Substitutions in a minibinder against a Novosphingobium DUF3617 domain-containing protein

The target is a DUF3617 domain-containing protein from Novosphingobium.

Target sequence: MTSTFRLAVLAIAGTLVLSACGQGQEEQAVVAKNESAESVANKVAASNVRPNPGRWESRMTIEKMEMPGLPPEAQKMMKQHMGATQTFATCLTPEEAAKPDADFFQKDASDCNYERFAMADGKIDAKMTCSANGQVQNMTMNGTYSQESYNIRVSADGEAQAGMPMSMAMTIESQRVGDCNGSEQG

Starting binder sequence: MKKSSKFSPHFFVFKFLRILKTFFTLMSMAMNKDGIKAAYKKVKKIKEDHPNDKFYKKMVDFFEDLLDNQ

Modelled complex:
């Protein structure tokens, strides 16, 4: 009269396999080839990658800014205004951290297409081609991310017009450093 | 002035690409005096839509300086 002790537990043993079949490897990654910037933005927005709310401190550095076809005075003026490292702090609220950014659907991304985009395992790697004013711009993004930090390099190469090459590169280093304290710039 | 802090992973992913693309586009417009004026007007409007982005202010100042040195 000992048959009652096993019946319920072992019949459920088969359910263990079902959890393993779920495999989360694809669901957390965003991988795209030959897709519009809007399509990729929608995929990123639907992902479960979220930064932690709080005070984020960022440092942006212009690593490269070259347009050798400009007159020397204009080149100097460009570097004076656009060069140098910038630092800033922002407050990310819990609401902002949880919600996709509606700015993804802005018109200025509509003339761009990703040749490749990968965002997985804390790494971002992308190449995008944009067309504007009859000129092609080749843009890259690579770096790392987590709930607590971003380290991203972005470059752009192309011609502002025929015969006028232009190249730029910048890095941004962002890190959550604690709670917001009211001194943030937005 | 409202602080619209759109600080999320997908905004981070595209924000800096958008900044570089914008500057490339403005420079492609700015090949003569009329083009510089058009680029200046365009970037001023963009700055009004993104008041917390220091990069657009720097672009406005650059094009303003270009206009002043005509």
């Amino acid at each position: 009269m000992t048959s009652t002790f096993r019946l319920a537990v072992l019949a459920i043993a088969g359910t263990l396999v079902l959890s393993a079949c779920g495999q989360g490897q694809e669901e957390q990654a965003v991988v795209a080839k030959n897709e519009s910037a809007e399509s990729v933005a929608n995929k990123v927005a639907a992902s479960n990658v979220r930064p932690n709310p709080g005070r984020w401190e960022s440092r942006m550095t212009i690593e490269k800014m070259e347009m050798p076809g400009l007159p020397p005075e204009a080149q100097k003026m460009m570097k004076q205004h656009m060069g140098a490292t910038q630092t800033f702090a922002t407050c990310l609220t819990p609401e902002e951290a949880a919600k996709p950014d509606a700015d993804f659907f802005q018109k200025d991304a509509s003339d761009c297409n990703y040749e490749r985009f990968a965002m997985a395992d804390g790494k971002i790697d992308a190449k995008m081609t944009c067309s504007a004013n009859g000129q092609v711009q080749n843009m890259t993004m690579n770096g790392t991310y987590s709930q607590e930090s971003y380290n991203i390099r972005v470059s752009a190469d192309g011609e502002a017009q025929a015969g006028m090459p232009m190249s730029m590169a910048m890095t941004i280093e962002s890190q959550r450093v604690g709670d917001c304290n009211g001194s943030e710039q937005g | 002035m409202k602080k619209s802090s759109k600080f999320s992973p997908h905004f981070f992913v595209f924000k800096f690409l958008r900044i570089l693309k914008t500057f490339f586009t403005l420079m492609s417009m700015a090949m003569n005096k009329d083009g510089i004026k058009a680029a200046y007007k365009k970037v001023k409007k963009i700055k009004e839509d993104h008041p917390n982005d220091k990069f657009y202010k720097k672009m406005v100042d650059f094009f303003e300086d270009l206009l002043d040195n005509q």

All structures and binding outcomes described here come from computation rather than experiment.

Were the binder to take on M31L, in its first helix, the predicted result would be essentially no change in binding. M31 touches target Q161 and M164, whereas the shorter leucine reaches only Q161. The M164 contact appears to contribute little, and the starting design is kept.

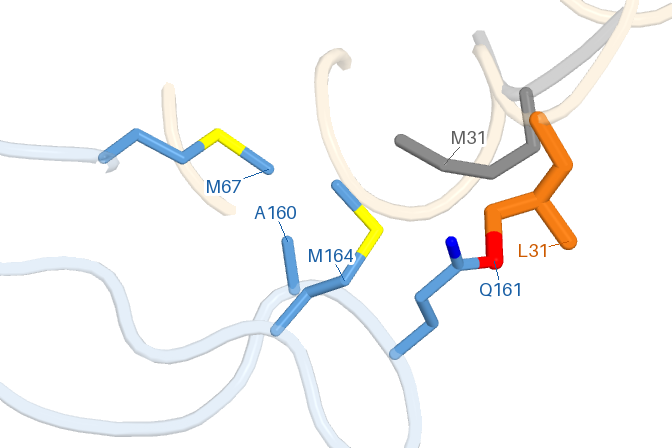
M31L near target Q161 and M164, with the old side chain gray, the new one orange and target residues blue. Dashes in these pictures mark polar contacts in a single prediction; a bond that most other predictions lack is treated as absent in the text.

The likely effect of L20F, also in the first helix, is that predicted binding gets stronger. Leucine lies against target V154, S155, A156, M168 and M170. Phenylalanine keeps A156 and M168 and, as the binder shifts, trades the others for Q137, D157, M166 and S167. A broad ring plausibly covers this methionine-rich sheet surface better. L20F is carried forward.

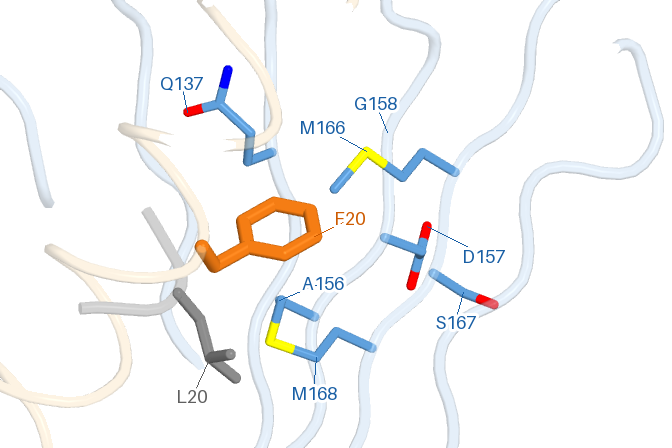
L20F with target Q137, A156, M166 and M168.

All told, the F16P variant is predicted to bind the target more strongly. In the first helix, F16 spreads over target M139, V154, S155, A156, M168 and M170, while proline sits compactly against V154, M170 and I172. Binder F12 gains target W56, and binder L17 gains target M141. Proline usually disrupts helices, but here its small nonpolar ring may let its neighbors settle closer. F16P is retained.

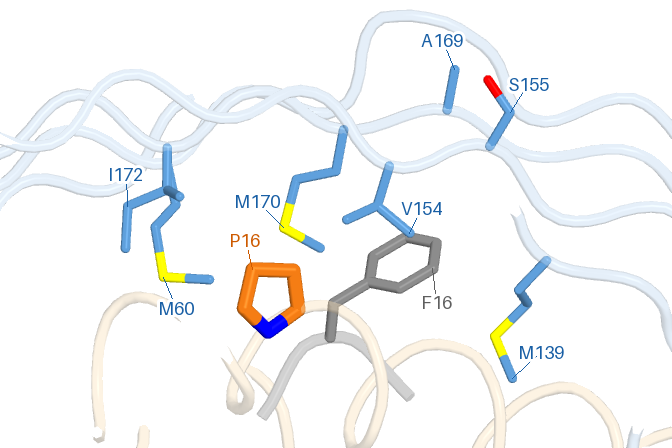
F16P with target V154, M170 and I172.

From what the model says, K21A likely diminishes binding severely. This first-helix lysine forms a salt bridge with target D111, hydrogen bonds to the D108 backbone and rests against C112 and C130. Alanine makes no lasting contact, and the binder moves. A long, positive side chain seems to anchor the helix to this acidic loop, so K21 stays.

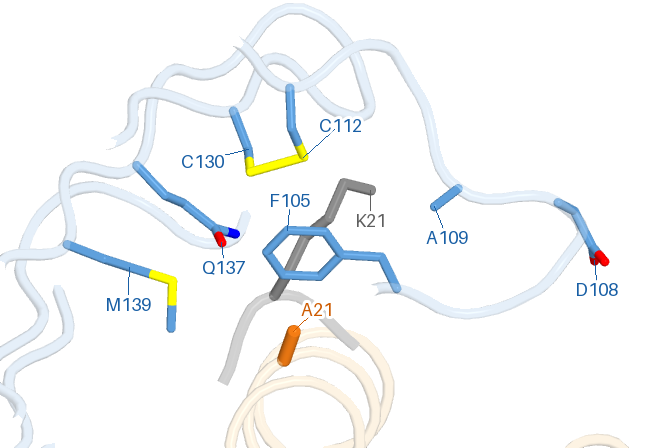
K21A with target D108, C112 and C130.

K6M versus the best design so far: the predicted advantage goes to the existing design. K6, in the binder's N-terminal loop, touches target E96, whereas methionine finds no stable partner. A positive charge may suit this acidic neighborhood, although contacts also change farther along the binder. The substitution is dropped.

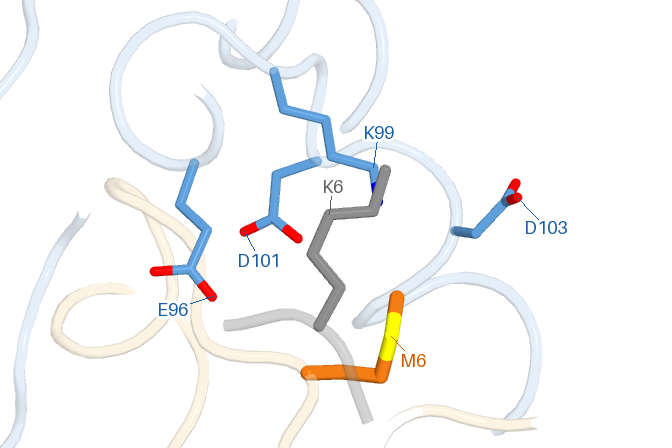
K6M near target E96, D101 and D103.

Summary for K54Q with L66M, both in the third helix: a neutral change in predicted binding. Glutamine keeps the lysine's contact with target Q86 but loses its hydrogen bond to the T87 backbone. Methionine only grazes target M77, against which leucine rests. Together these losses appear tolerable, but neither substitution is adopted.

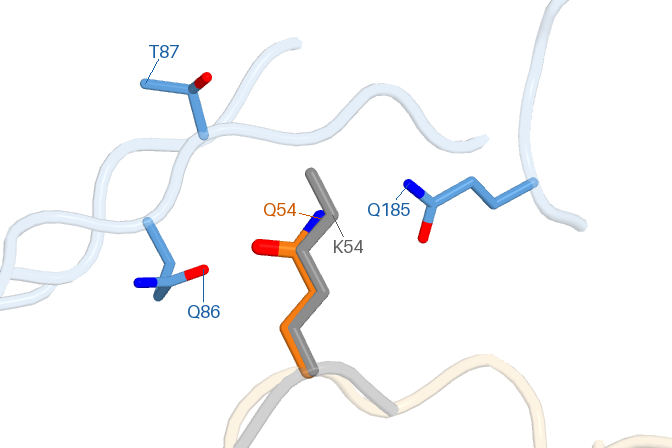
K54Q with target Q86 and T87.

Were the binder to take on K6R and K58R, predicted binding would stay about the same. In the loop, R6 gives up target E96 and just brushes F104. In the third helix, R58 keeps target H81 and Q86 and adds a hydrogen bond to the A84 backbone. Both preserve charge, which may explain the tolerance, though opposing effects could also cancel. Both lysines remain.

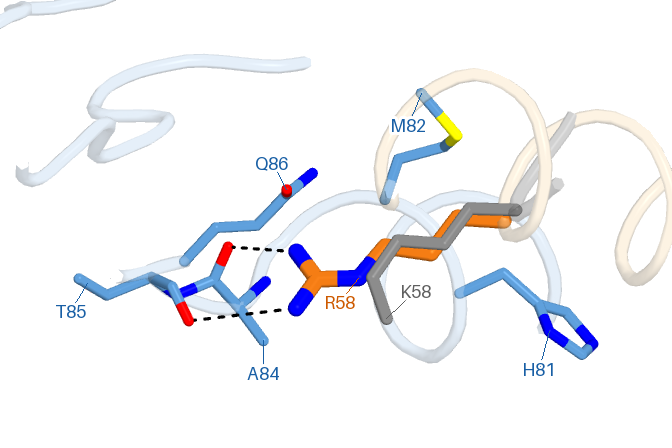
K58R with target H81, A84 and Q86.

The likely effect of R18W with F20W, both in the first helix, is that modelled binding gets weaker. R18 touches target F104 and hydrogen bonds to its backbone, and W18 does the same with F105. The binder shifts, and W20 leaves the target V154, A156 and M168 patch occupied by F20, keeping I62 and M170 and reaching M60, M65 and M82. This displacement may be costly, but it cannot be assigned to either tryptophan alone. The pair is discarded.

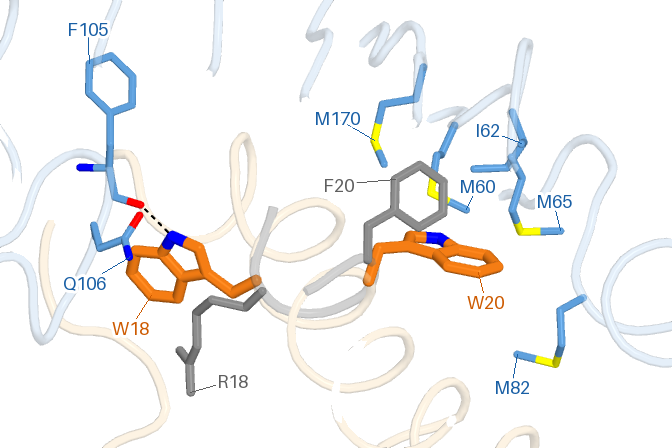
R18W and F20W with target M60, I62, M82 and F105, the old binder laid onto the new pose.

All told, the F24H variant is expected to bind more weakly. F24, in the first helix, covers target Q137, G158, E159, A160, M166 and M168. Histidine keeps Q137 and M166 and hydrogen bonds to the E159 backbone. With phenylalanine at binder position 20, that bond apparently does not repay the lost packing, and the substitution is set aside.

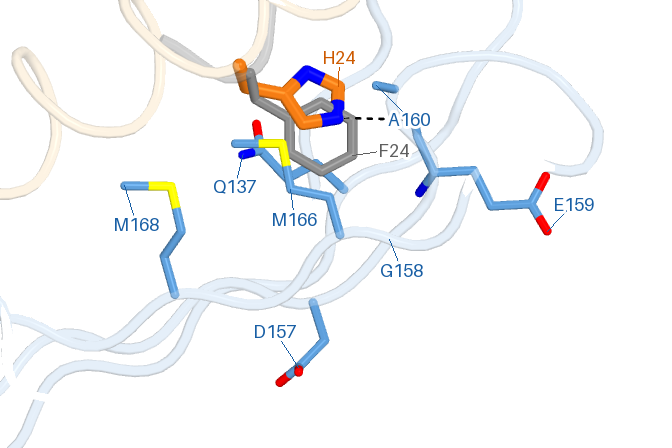
F24H with target Q137, E159, M166 and M168.

From what the model says, F20W with F24Q likely enhances binding. The binder shifts, and this time W20 hydrogen bonds to target Q137 and lies across M139, A156 to G158 and M166 to M168. Q24 gives up much of the phenylalanine's packing but hydrogen bonds to both target Q137 and the E159 backbone. Since F20W fared differently beside R18W, context seems to matter: the slimmer glutamine may make room for tryptophan while sharing its polar partner. Neither is tested alone, and both are carried forward.

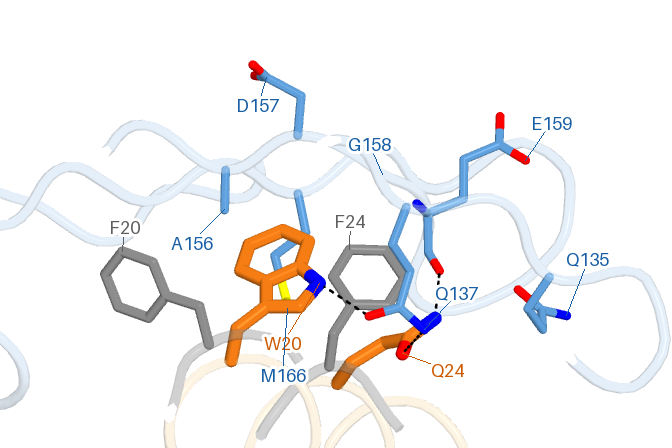
F20W and F24Q with target Q137, A156, E159 and M166.

F12I versus the best design so far: a tie in predicted binding. Near the start of the first helix, both side chains touch target Y150 and I172. This site seems content with a nonpolar group that lacks a ring. F12 is kept.

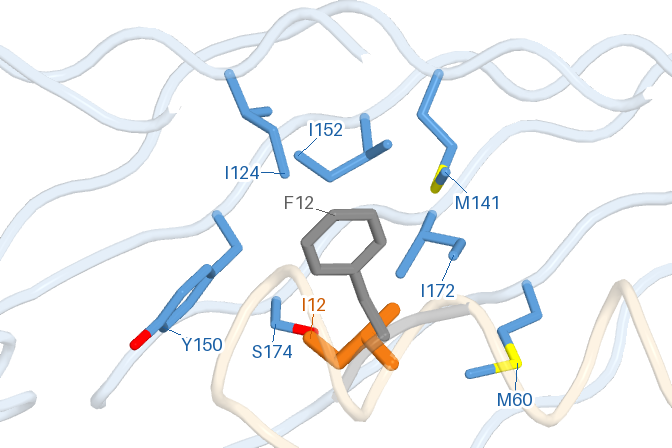
F12I with target Y150 and I172.

Summary for K15M: no appreciable change in computed binding. Either residue at this first-helix position leans on target M60, suggesting that the lysine's hydrocarbon stem makes the contact and its charge matters little. K15 stays.

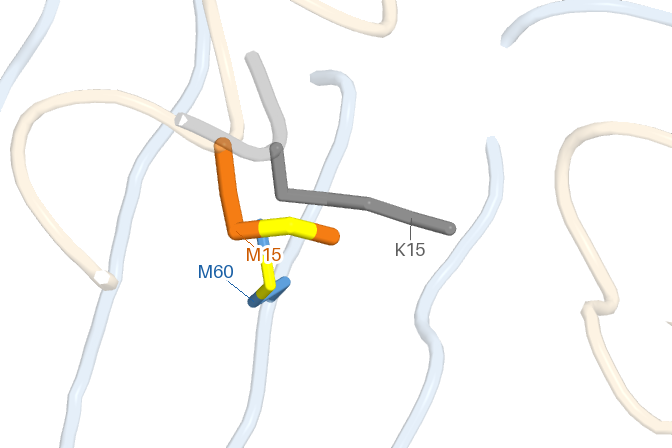
K15M with target M60.

Were the binder to take on R18Y and D65L, the predicted result would be a loss of binding. Tyrosine replaces the R18 salt bridge to target D108 with packing against D108 and F104 and a hydrogen bond to the F104 backbone. In the third helix, L65 still touches target H81 but loses the aspartate's hydrogen bond to it and its contact with M77. Removing either charged side chain could be responsible, and both substitutions are dropped.

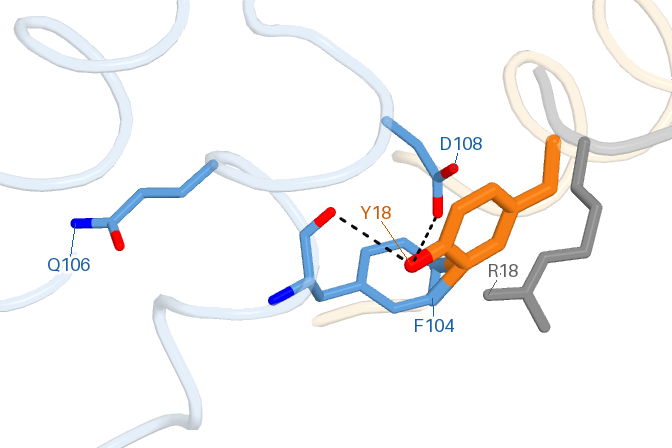
R18Y with target F104 and D108.

The likely effect of F7L is that predicted binding gets neither stronger nor weaker. In the N-terminal loop, leucine keeps target W56 and T90 and exchanges F88 for L92. Either hydrophobic side chain appears adequate, and F7 remains.

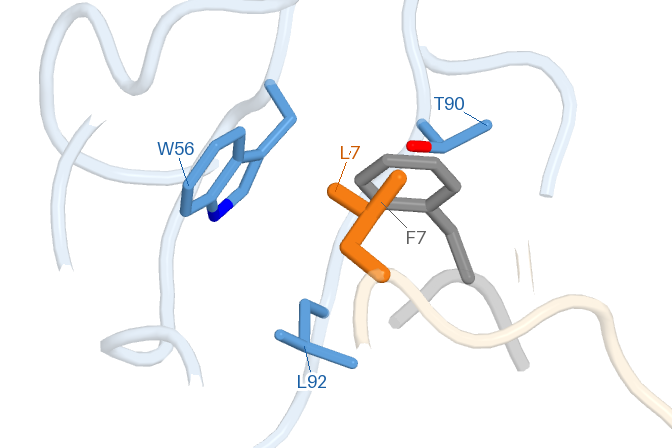
F7L with target W56, T90 and L92, the old binder laid onto the new pose.

All told, the W20Q variant is modelled as binding more weakly. Glutamine touches target M139, A156, M168 and M170 and hydrogen bonds to the V154 backbone, while its own backbone bonds to Q137. It loses the tryptophan's contacts with target D157, G158, M166 and S167. Hydrogen bonds apparently cannot replace a broad aromatic face here, so W20 is kept.

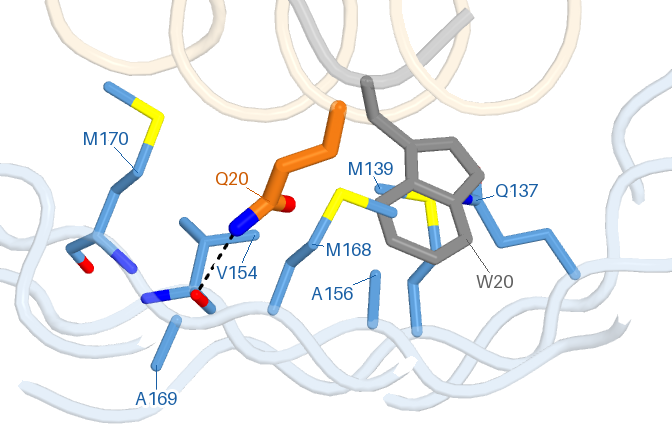
W20Q with target Q137, V154, A156 and M168.

From what the model says, D65E likely has little effect on binding. Like aspartate, glutamate touches target M77 and hydrogen bonds to H81, so this third-helix site seems to accept either length of acid. D65 is unchanged.

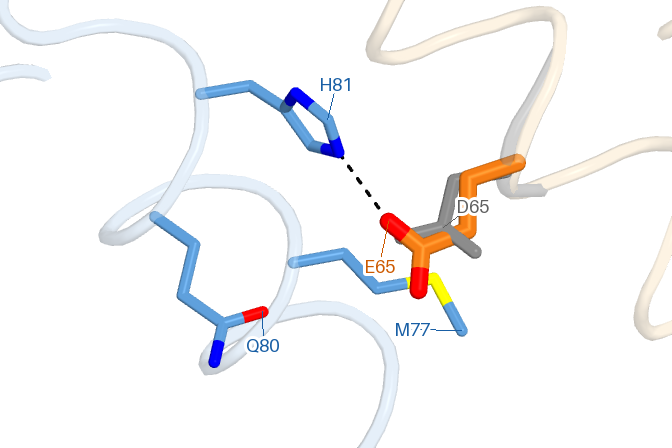
D65E with target M77 and H81.

The best design overall is the F20W and F24Q candidate, which differs from the start by F16P, L20W and F24Q. Its predicted binding is far better than the starting design's, and its interface is modelled with confidence.

Final binder sequence: MKKSSKFSPHFFVFKPLRIWKTFQTLMSMAMNKDGIKAAYKKVKKIKEDHPNDKFYKKMVDFFEDLLDNQ

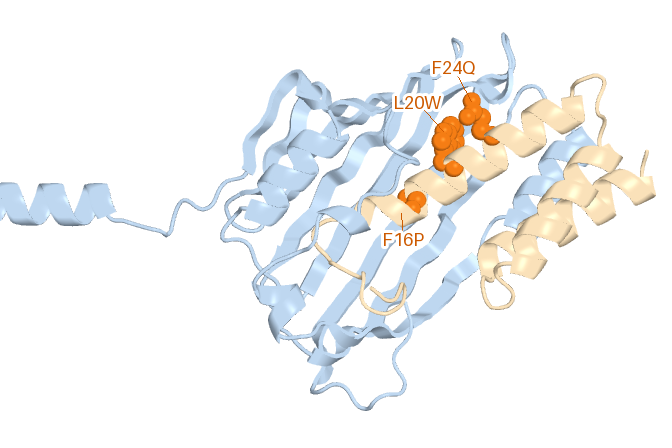
The final complex, with the target pale blue, the binder pale orange and side chains that differ from the start as orange spheres.

The predictions favor a binder whose first helix covers the target's methionine-rich sheet and fastens to nearby polar groups. Binder position 20 favors a large aromatic over target A156, M166 and M168, with the best result from tryptophan paired with Q24, both hydrogen bonding to target Q137. Position 16 favors compact proline over phenylalanine against target V154, M170 and I172. Position 21 favors lysine for the acidic loop at target D108 and D111. More tentatively, the predictions support positive residues at binder positions 6 and 18 and an acid at 65 facing target H81.

Binder positions 7, 12, 15 and 31 accept the nonpolar alternatives tried without predicted gain. The predictions disfavor shortening K21 to alanine, methionine at 6, glutamine at 20 and histidine at 24 beside F20. Aromatics at 18 also look unpromising, although they appear only alongside other substitutions.